# Fitting a nanobody to a Lewinellaceae glyoxalase

A tyrosine on a helix is the landmark of this site on a glyoxalase from Lewinellaceae. Nearby lie a helical patch of alanine and phenylalanine and a polar loop near the N-terminus. All structures and binding outcomes here were computer predictions, not measurements.

Target: MRPTIDTQASDSPEEAFQNATLRPVLKQQHELLTAMLRHYLVKRKVNPEQVPAARRFEKIKELVTRDNRLRGLLFGIVIGQFSAEELGYYLQQESEINRRITNLLVERLRSAW

Starting nanobody: QVQLQESGGGLVQAGGSLRLSCAASGRTDSIKSMAWFRQTPGKEREFVAAILWSEGLTLYADSVKGRLTISRGNAKNTVSLQMNVLKPDDTAVYYCAAVTKERGRGYDYWGQGTQVTVSS

The two are predicted to dock like this:
Amino acid sequence: MRPTIDTQASDSPEEAFQNATLRPVLKQQHELLTAMLRHYLVKRKVNPEQVPAARRFEKIKELVTRDNRLRGLLFGIVIGQFSAEELGYYLQQESEINRRITNLLVERLRSAW
Amino acid sequence: QVQLQESGGGLVQAGGSLRLSCAASGRTDSIKSMAWFRQTPGKEREFVAAILWSEGLTLYADSVKGRLTISRGNAKNTVSLQMNVLKPDDTAVYYCAAVTKERGRGYDYWGQGTQVTVSS
């Protein structure tokens, strides 16, 4: 009997793309992403010091998902860093990768609040 | 469906090189991606590298960037992992994995593994 090895098929090409492309891109673009958020907080008359910590996640999620101009600008900052090959993969998996980009943006912007 | 066979493992000194190969057989026309993973005893399996078949995009874990290279092999439905500047930390069982269009998005097919041992 061979030894037990954890061989769960939990990883996927989309997860590999997230870890190898999306996370590094968001890290590289941190300053632009946070500067864009701060601009839109002013534009939407949101004082970040007045938003309780318990509500920050929902506020950022609302801005990133429902403010079409902000969303478009944030996605543009991310996608603009893709190689032609990365863009090609993204466009074939757009729905799934958009969901992953949204989640990563919310995570990063919340931690930078 | 898809069967995977790794080869090329062995013992190598630190700083050395090794080339792994993985051949796919069976229903290979539907392969979407092939990848390499590695595992040391007592640790979780770790992603190493992947190639996305139709686009040719290669993806790498940070720990192996610049040292390990995944590519299509010379034979049909074969991938290689060129491993350069090997470190003792690269010692592991290396697994080839694949996902097909029909099986969804996870790597569902796995080889038996090949041992790579890097001595200091």

Residues are numbered sequentially along each chain. The binder's CDR2 lay against target Tyr89 and Phe17, while CDR3 met target Asp11 through Pro13. Each candidate was made from the running best and compared with it.

## The Phe17 patch and its surroundings

The first candidate changed binder Leu59, which rested on target Ala16, Phe17 and Ala20, to Phe. This was predicted to be strongly deleterious. No reliable bound arrangement emerged, perhaps because a rigid ring was too bulky for this stretch of helix.

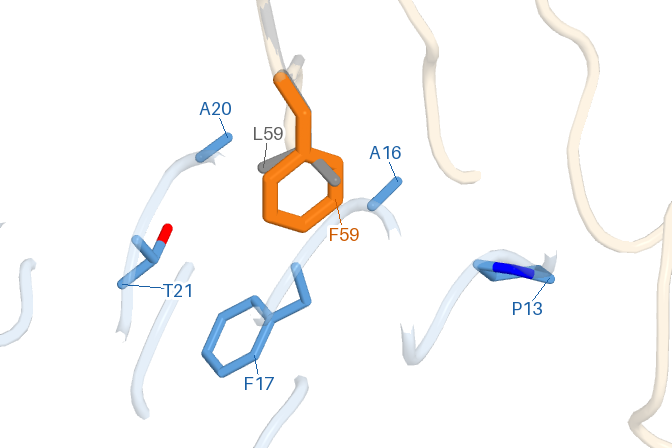
Leu59 to Phe, overlaid on the earlier pose, with the old side chain gray, the new one orange and target residues, including Ala16, Phe17 and Ala20, blue. These views use one predicted model apiece and draw its polar contacts as dashes; the description keeps to bonds found in a majority of the models.

Next, binder Leu59 to Arg was combined with Gly106 to Thr and Tyr107 to Asp. Gly106 had grazed target Asp11 and Ser12, while Tyr107 lay along Asp11 through Pro13. The calculation heavily disfavored the set. Either new charge could have disrupted packing.

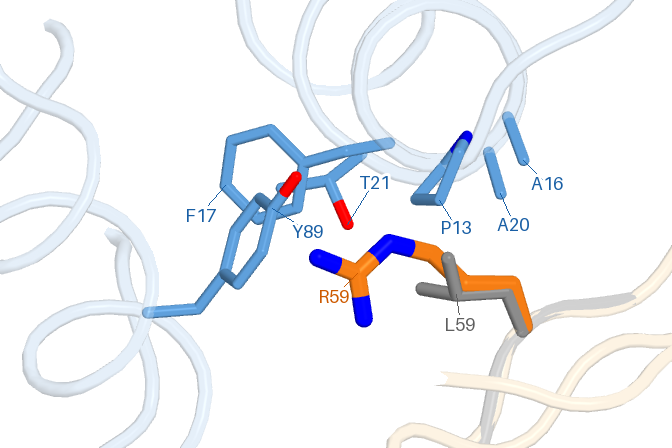
Leu59 to Arg, overlaid near target Ala16, Phe17 and Ala20.

Another candidate changed binder Ser33 to Asn, Glu55 to Thr and Asp108 to Asn. Ser33 had brushed target Pro13, Glu55 had leaned on Tyr89 and Gln92, and Asp108 had no lasting partner. Predicted binding was severely impaired, and no single change could be blamed.

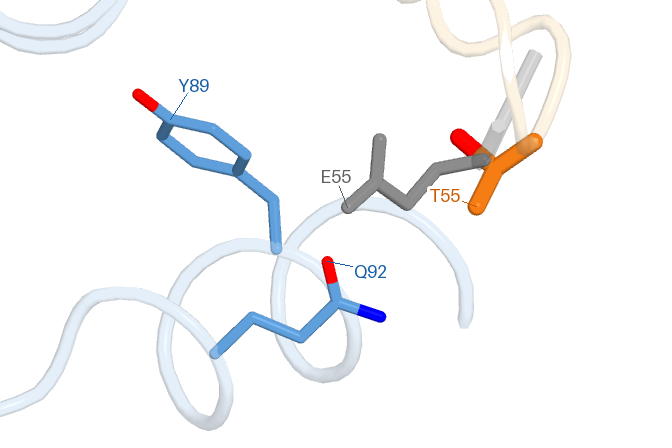
Glu55 to Thr, overlaid beside target Tyr89 and Gln92.

## The Asp11 loop and neighboring helices

Binder Tyr107 to Asp was then tried alone. Besides packing along the loop, the tyrosine had shared a backbone-to-backbone hydrogen bond with target Asp11. The change was predicted to be highly damaging. Aspartate probably gave up the ring's broad surface while bringing negative charge near Asp11.

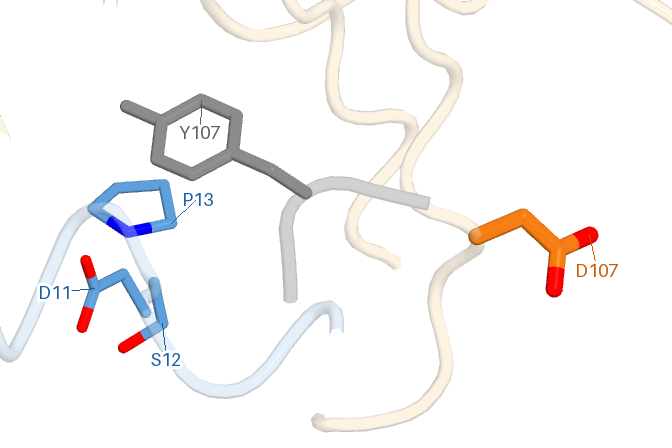
Tyr107 to Asp, overlaid against target Asp11, Ser12 and Pro13.

In CDR2, Leu52 to Phe, Glu55 to Trp and Leu57 to Gly came together. Each original residue had touched target Tyr89, and Leu57 also reached Phe17, Glu85 and Glu86. This candidate was strongly disfavored by the calculation. The rings may have crowded Tyr89, or glycine may have left a hollow.

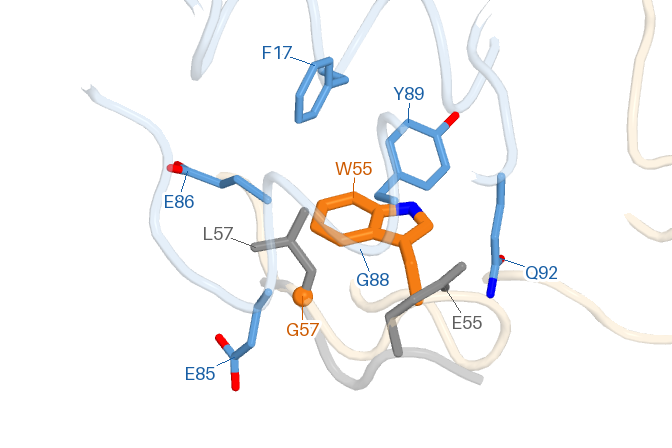
Glu55 to Trp and Leu57 to Gly, overlaid near target Phe17, Tyr89 and Gln92.

In CDR1, Ser33 to Thr added a methyl group to a residue that skimmed target Pro13. It was predicted to impair binding greatly. So faint a contact did not readily explain the loss.

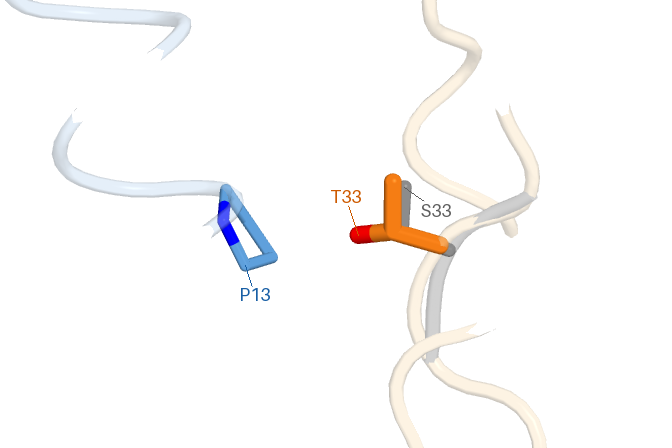
Ser33 to Thr, overlaid beside target Pro13.

Binder Leu52 and Leu57, both against target Tyr89, and Tyr107, along the Asp11 loop, were each changed to Phe. The combination was predicted to be very deleterious. Hydrophobicity alone seemed insufficient, though the cost of enlarging the leucines could not be separated from that of losing tyrosine's hydroxyl.

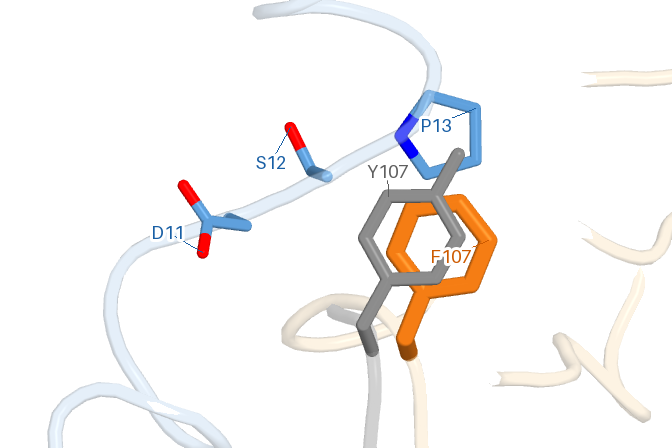
Tyr107 to Phe, with target Asp11, Ser12 and Pro13.

## The CDR2 tip and Gln92

Binder Glu55 to Gln removed the charge from a side chain lying against target Tyr89 and Gln92. This was predicted to be beneficial, and the candidate became the running best. Gln55 settled against target Gly88. A neutral amide of the same reach plausibly suited a helix already carrying acidic Glu85 and Glu86.

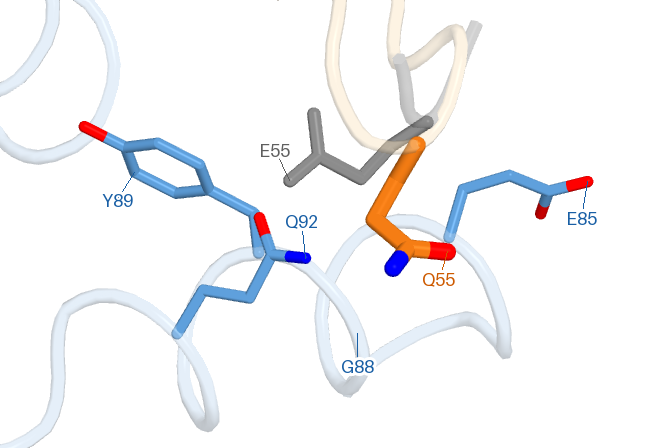
Glu55 to Gln, with target Glu85, Gly88, Tyr89 and Gln92.

Binder Trp53, which had no persistent contact with the target, was changed to Leu. The calculation disfavored this sharply. Contacts offered no explanation, although the tryptophan may have supported the shape of CDR2.

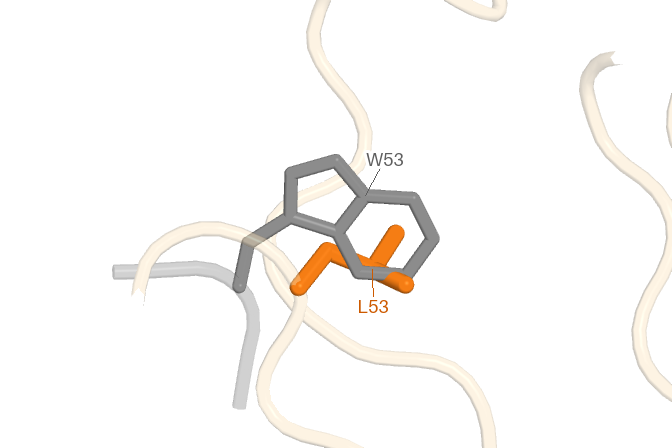
Trp53 to Leu, with no target residue near enough to draw.

## CDR3 and the edges of the site

The next candidate combined binder Ser54 to Leu, Arg105 to Gly and Gly106 to Asn. Ser54 had hydrogen-bonded to target Gln92, Arg105 had grazed Ser12, and Gly106 had brushed Asp11 and Ser12. Together they were predicted to improve binding, and all three entered the running best.

Leu54 kept only a light touch on Gln92, and Gly105 skimmed Ser12 through Glu14. Asn106 now packed against Asp11, and binder Gln55 gained contact with target Tyr89. The added packing may have outweighed the lost hydrogen bond, but no change was isolated.

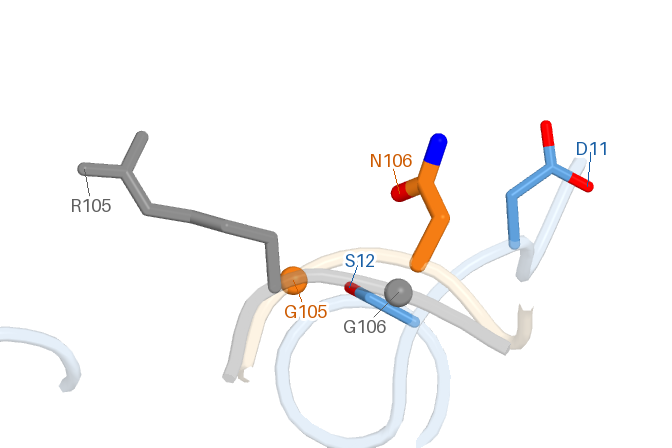
Gly106 to Asn and Arg105 to Gly near target Asp11 and Ser12, with the old binder laid onto the new pose.

Binder Gly105 to Val, Asn106 to Lys and Tyr107 to Gln then rewrote the segment facing target Asp11 through Glu14. The predicted effect was severely damaging, and the binder found no convincing placement. Losing the ring was a plausible cause, though the other changes could have contributed.

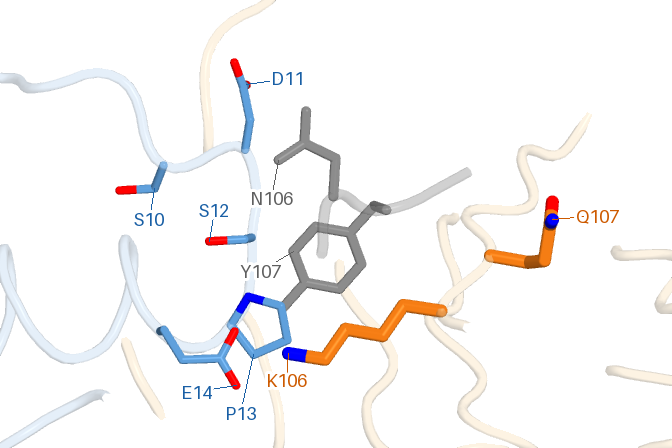
Asn106 to Lys and Tyr107 to Gln, overlaid along target Ser10 through Glu14.

Binder Tyr107, still lying along target Asp11 through Pro13, was changed by itself to Asn. This too was predicted to be strongly deleterious. Since asparagine is neutral, the missing ring explained both this result and the aspartate one better than charge repulsion alone.

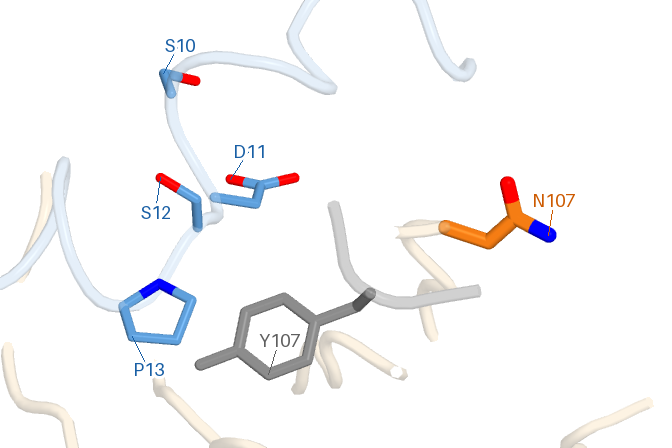
Tyr107 to Asn, with target Ser10 through Pro13.

## CDR2 across Tyr89 and Phe17

Binder Gln55 to Tyr replaced a residue that by then touched target Gly88 and Tyr89 and hydrogen-bonded to Gln92. The calculation heavily disfavored it. A stiff ring probably could not place its polar group as the flexible amide had.

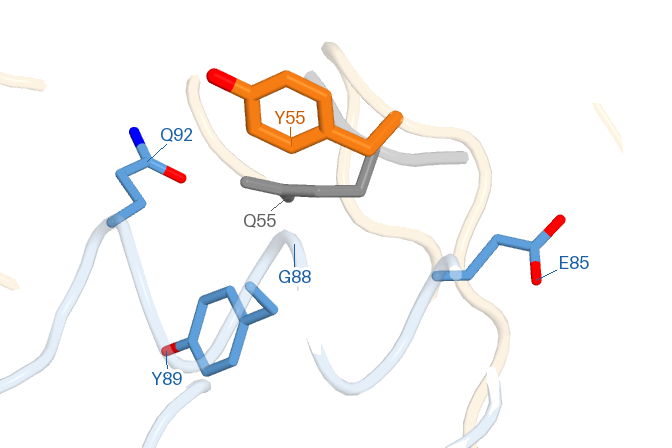
Gln55 to Tyr, overlaid near target Gly88, Tyr89 and Gln92.

Binder Leu57, nestled among target Phe17, Glu85 and Glu86, was also changed to Tyr. A large impairment of binding was predicted. The space between the helices may have been too tight for the longer side chain.

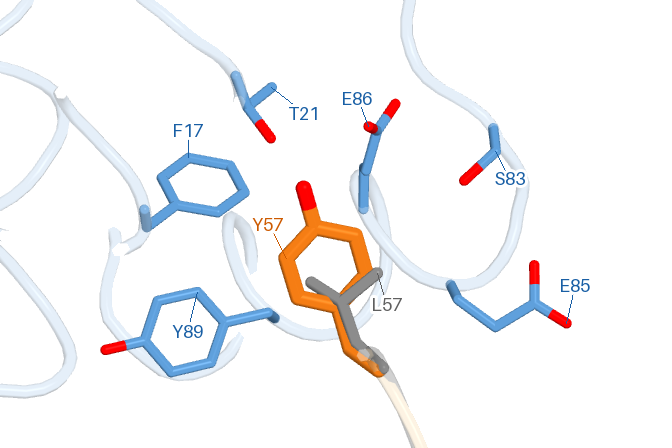
Leu57 to Tyr, overlaid among target Phe17, Glu85, Glu86 and Tyr89.

Binder Leu52 to Gln put an amide where leucine had contacted target Pro13 and Tyr89. It was predicted to be very damaging. Those rings likely offered little to repay a polar group for shedding its water.

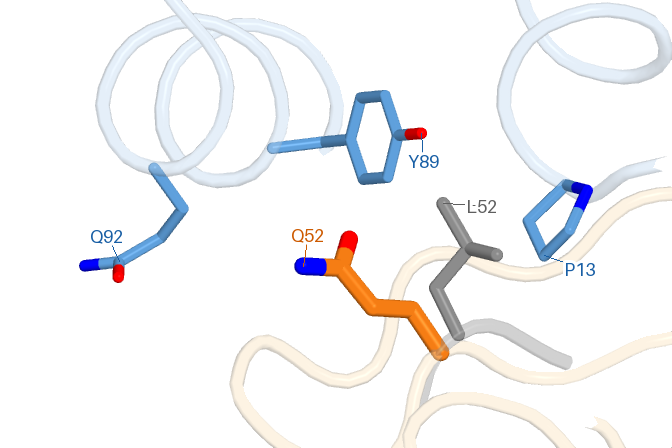
Leu52 to Gln, with target Pro13, Tyr89 and Gln92.

Binder Leu52 to Met, Leu54 to Thr and Leu59 to Val followed. Leu52 had met target Pro13 and Tyr89, Leu54 had grazed Gln92, and Leu59 had covered the Phe17 patch. The set was strongly disfavored by the calculation. Valine may have been too short, but the cause remained unresolved.

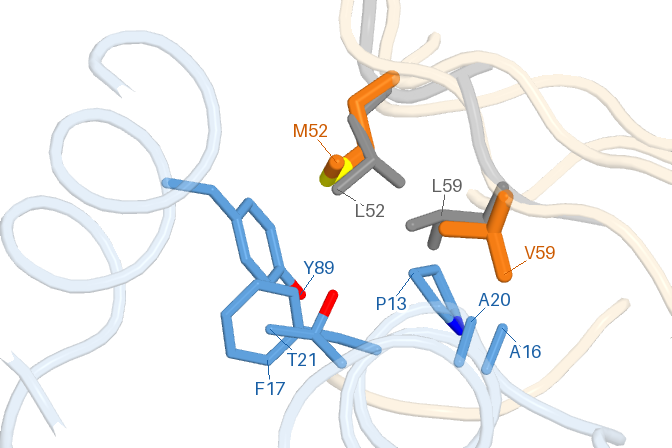
Leu59 to Val and Leu52 to Met, overlaid near target Pro13, Phe17 and Tyr89.

Binder Leu52 to Ile shifted the branch point of the side chain touching target Pro13 and Tyr89. Predicted to be advantageous, it joined the running best. Ile52 kept Tyr89 but no longer packed against Pro13. Binder Gln55 gained a hydrogen bond to the backbone of target Gly88, and binder Leu57 regained Tyr89, suggesting that the new shape let CDR2 sit better on the helix.

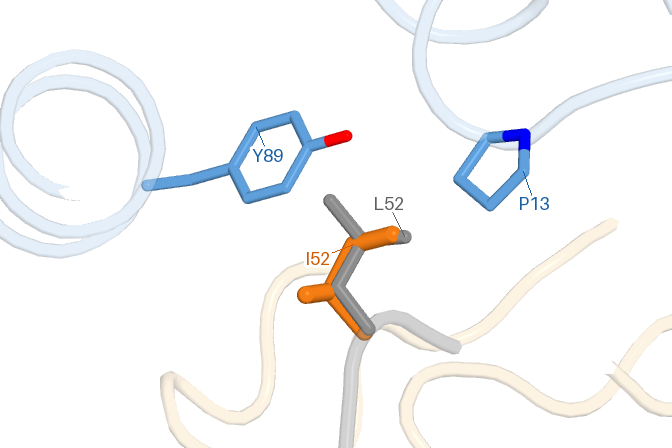
Leu52 to Ile, with target Pro13 and Tyr89.

Binder Leu59, still on target Ala16, Phe17 and Ala20, was changed to Tyr. This was predicted to impair binding severely. As with phenylalanine, no dependable complex emerged, again suggesting too little room for a ring.

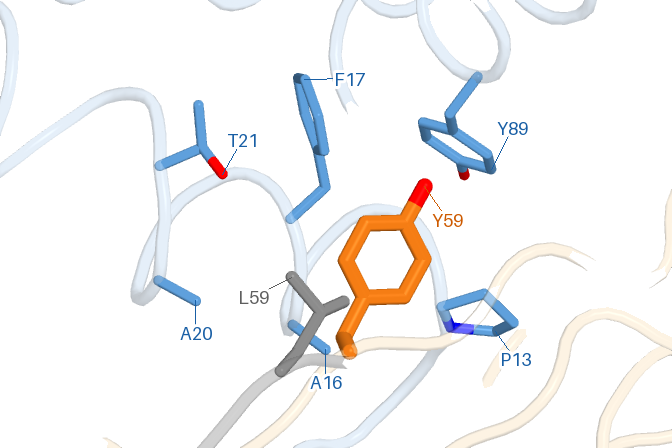
Leu59 to Tyr, overlaid near target Ala16, Phe17 and Ala20.

## The whole interface

The best design carried Leu52 to Ile, Ser54 to Leu, Glu55 to Gln, Arg105 to Gly and Gly106 to Asn. It was predicted to bind far better than the starting nanobody, with a confidently modelled interface.

Final nanobody: QVQLQESGGGLVQAGGSLRLSCAASGRTDSIKSMAWFRQTPGKEREFVAAIIWLQGLTLYADSVKGRLTISRGNAKNTVSLQMNVLKPDDTAVYYCAAVTKERGGNYDYWGQGTQVTVSS

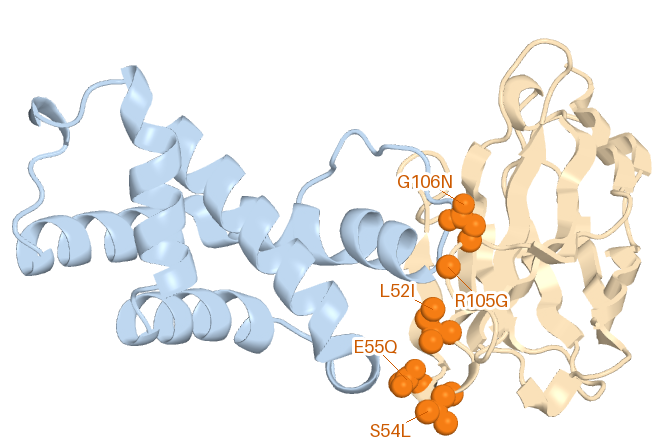
The final complex, with the target pale blue, the binder pale orange and the changed side chains as orange spheres.

The predictions favored aliphatic binder side chains on the target's aromatic residues: Ile52 on Tyr89, Leu57 between Tyr89 and Phe17, and Leu59 on the Phe17 patch. They also favored neutral Gln55, hydrogen-bonding to target Gly88 and Gln92, and Tyr107 along the Asp11 loop. Binder Leu54, Gly105 and Asn106 were supported only as a group, and the salt bridge from binder Lys32 to target Glu14 remained untested.

On the binder, the calculation argued against aromatic rings at 55, 57 and 59, a polar amide at 52, and small polar residues at 107. It also favored keeping Ser33 and Trp53, although their direct contacts gave little sign of their importance.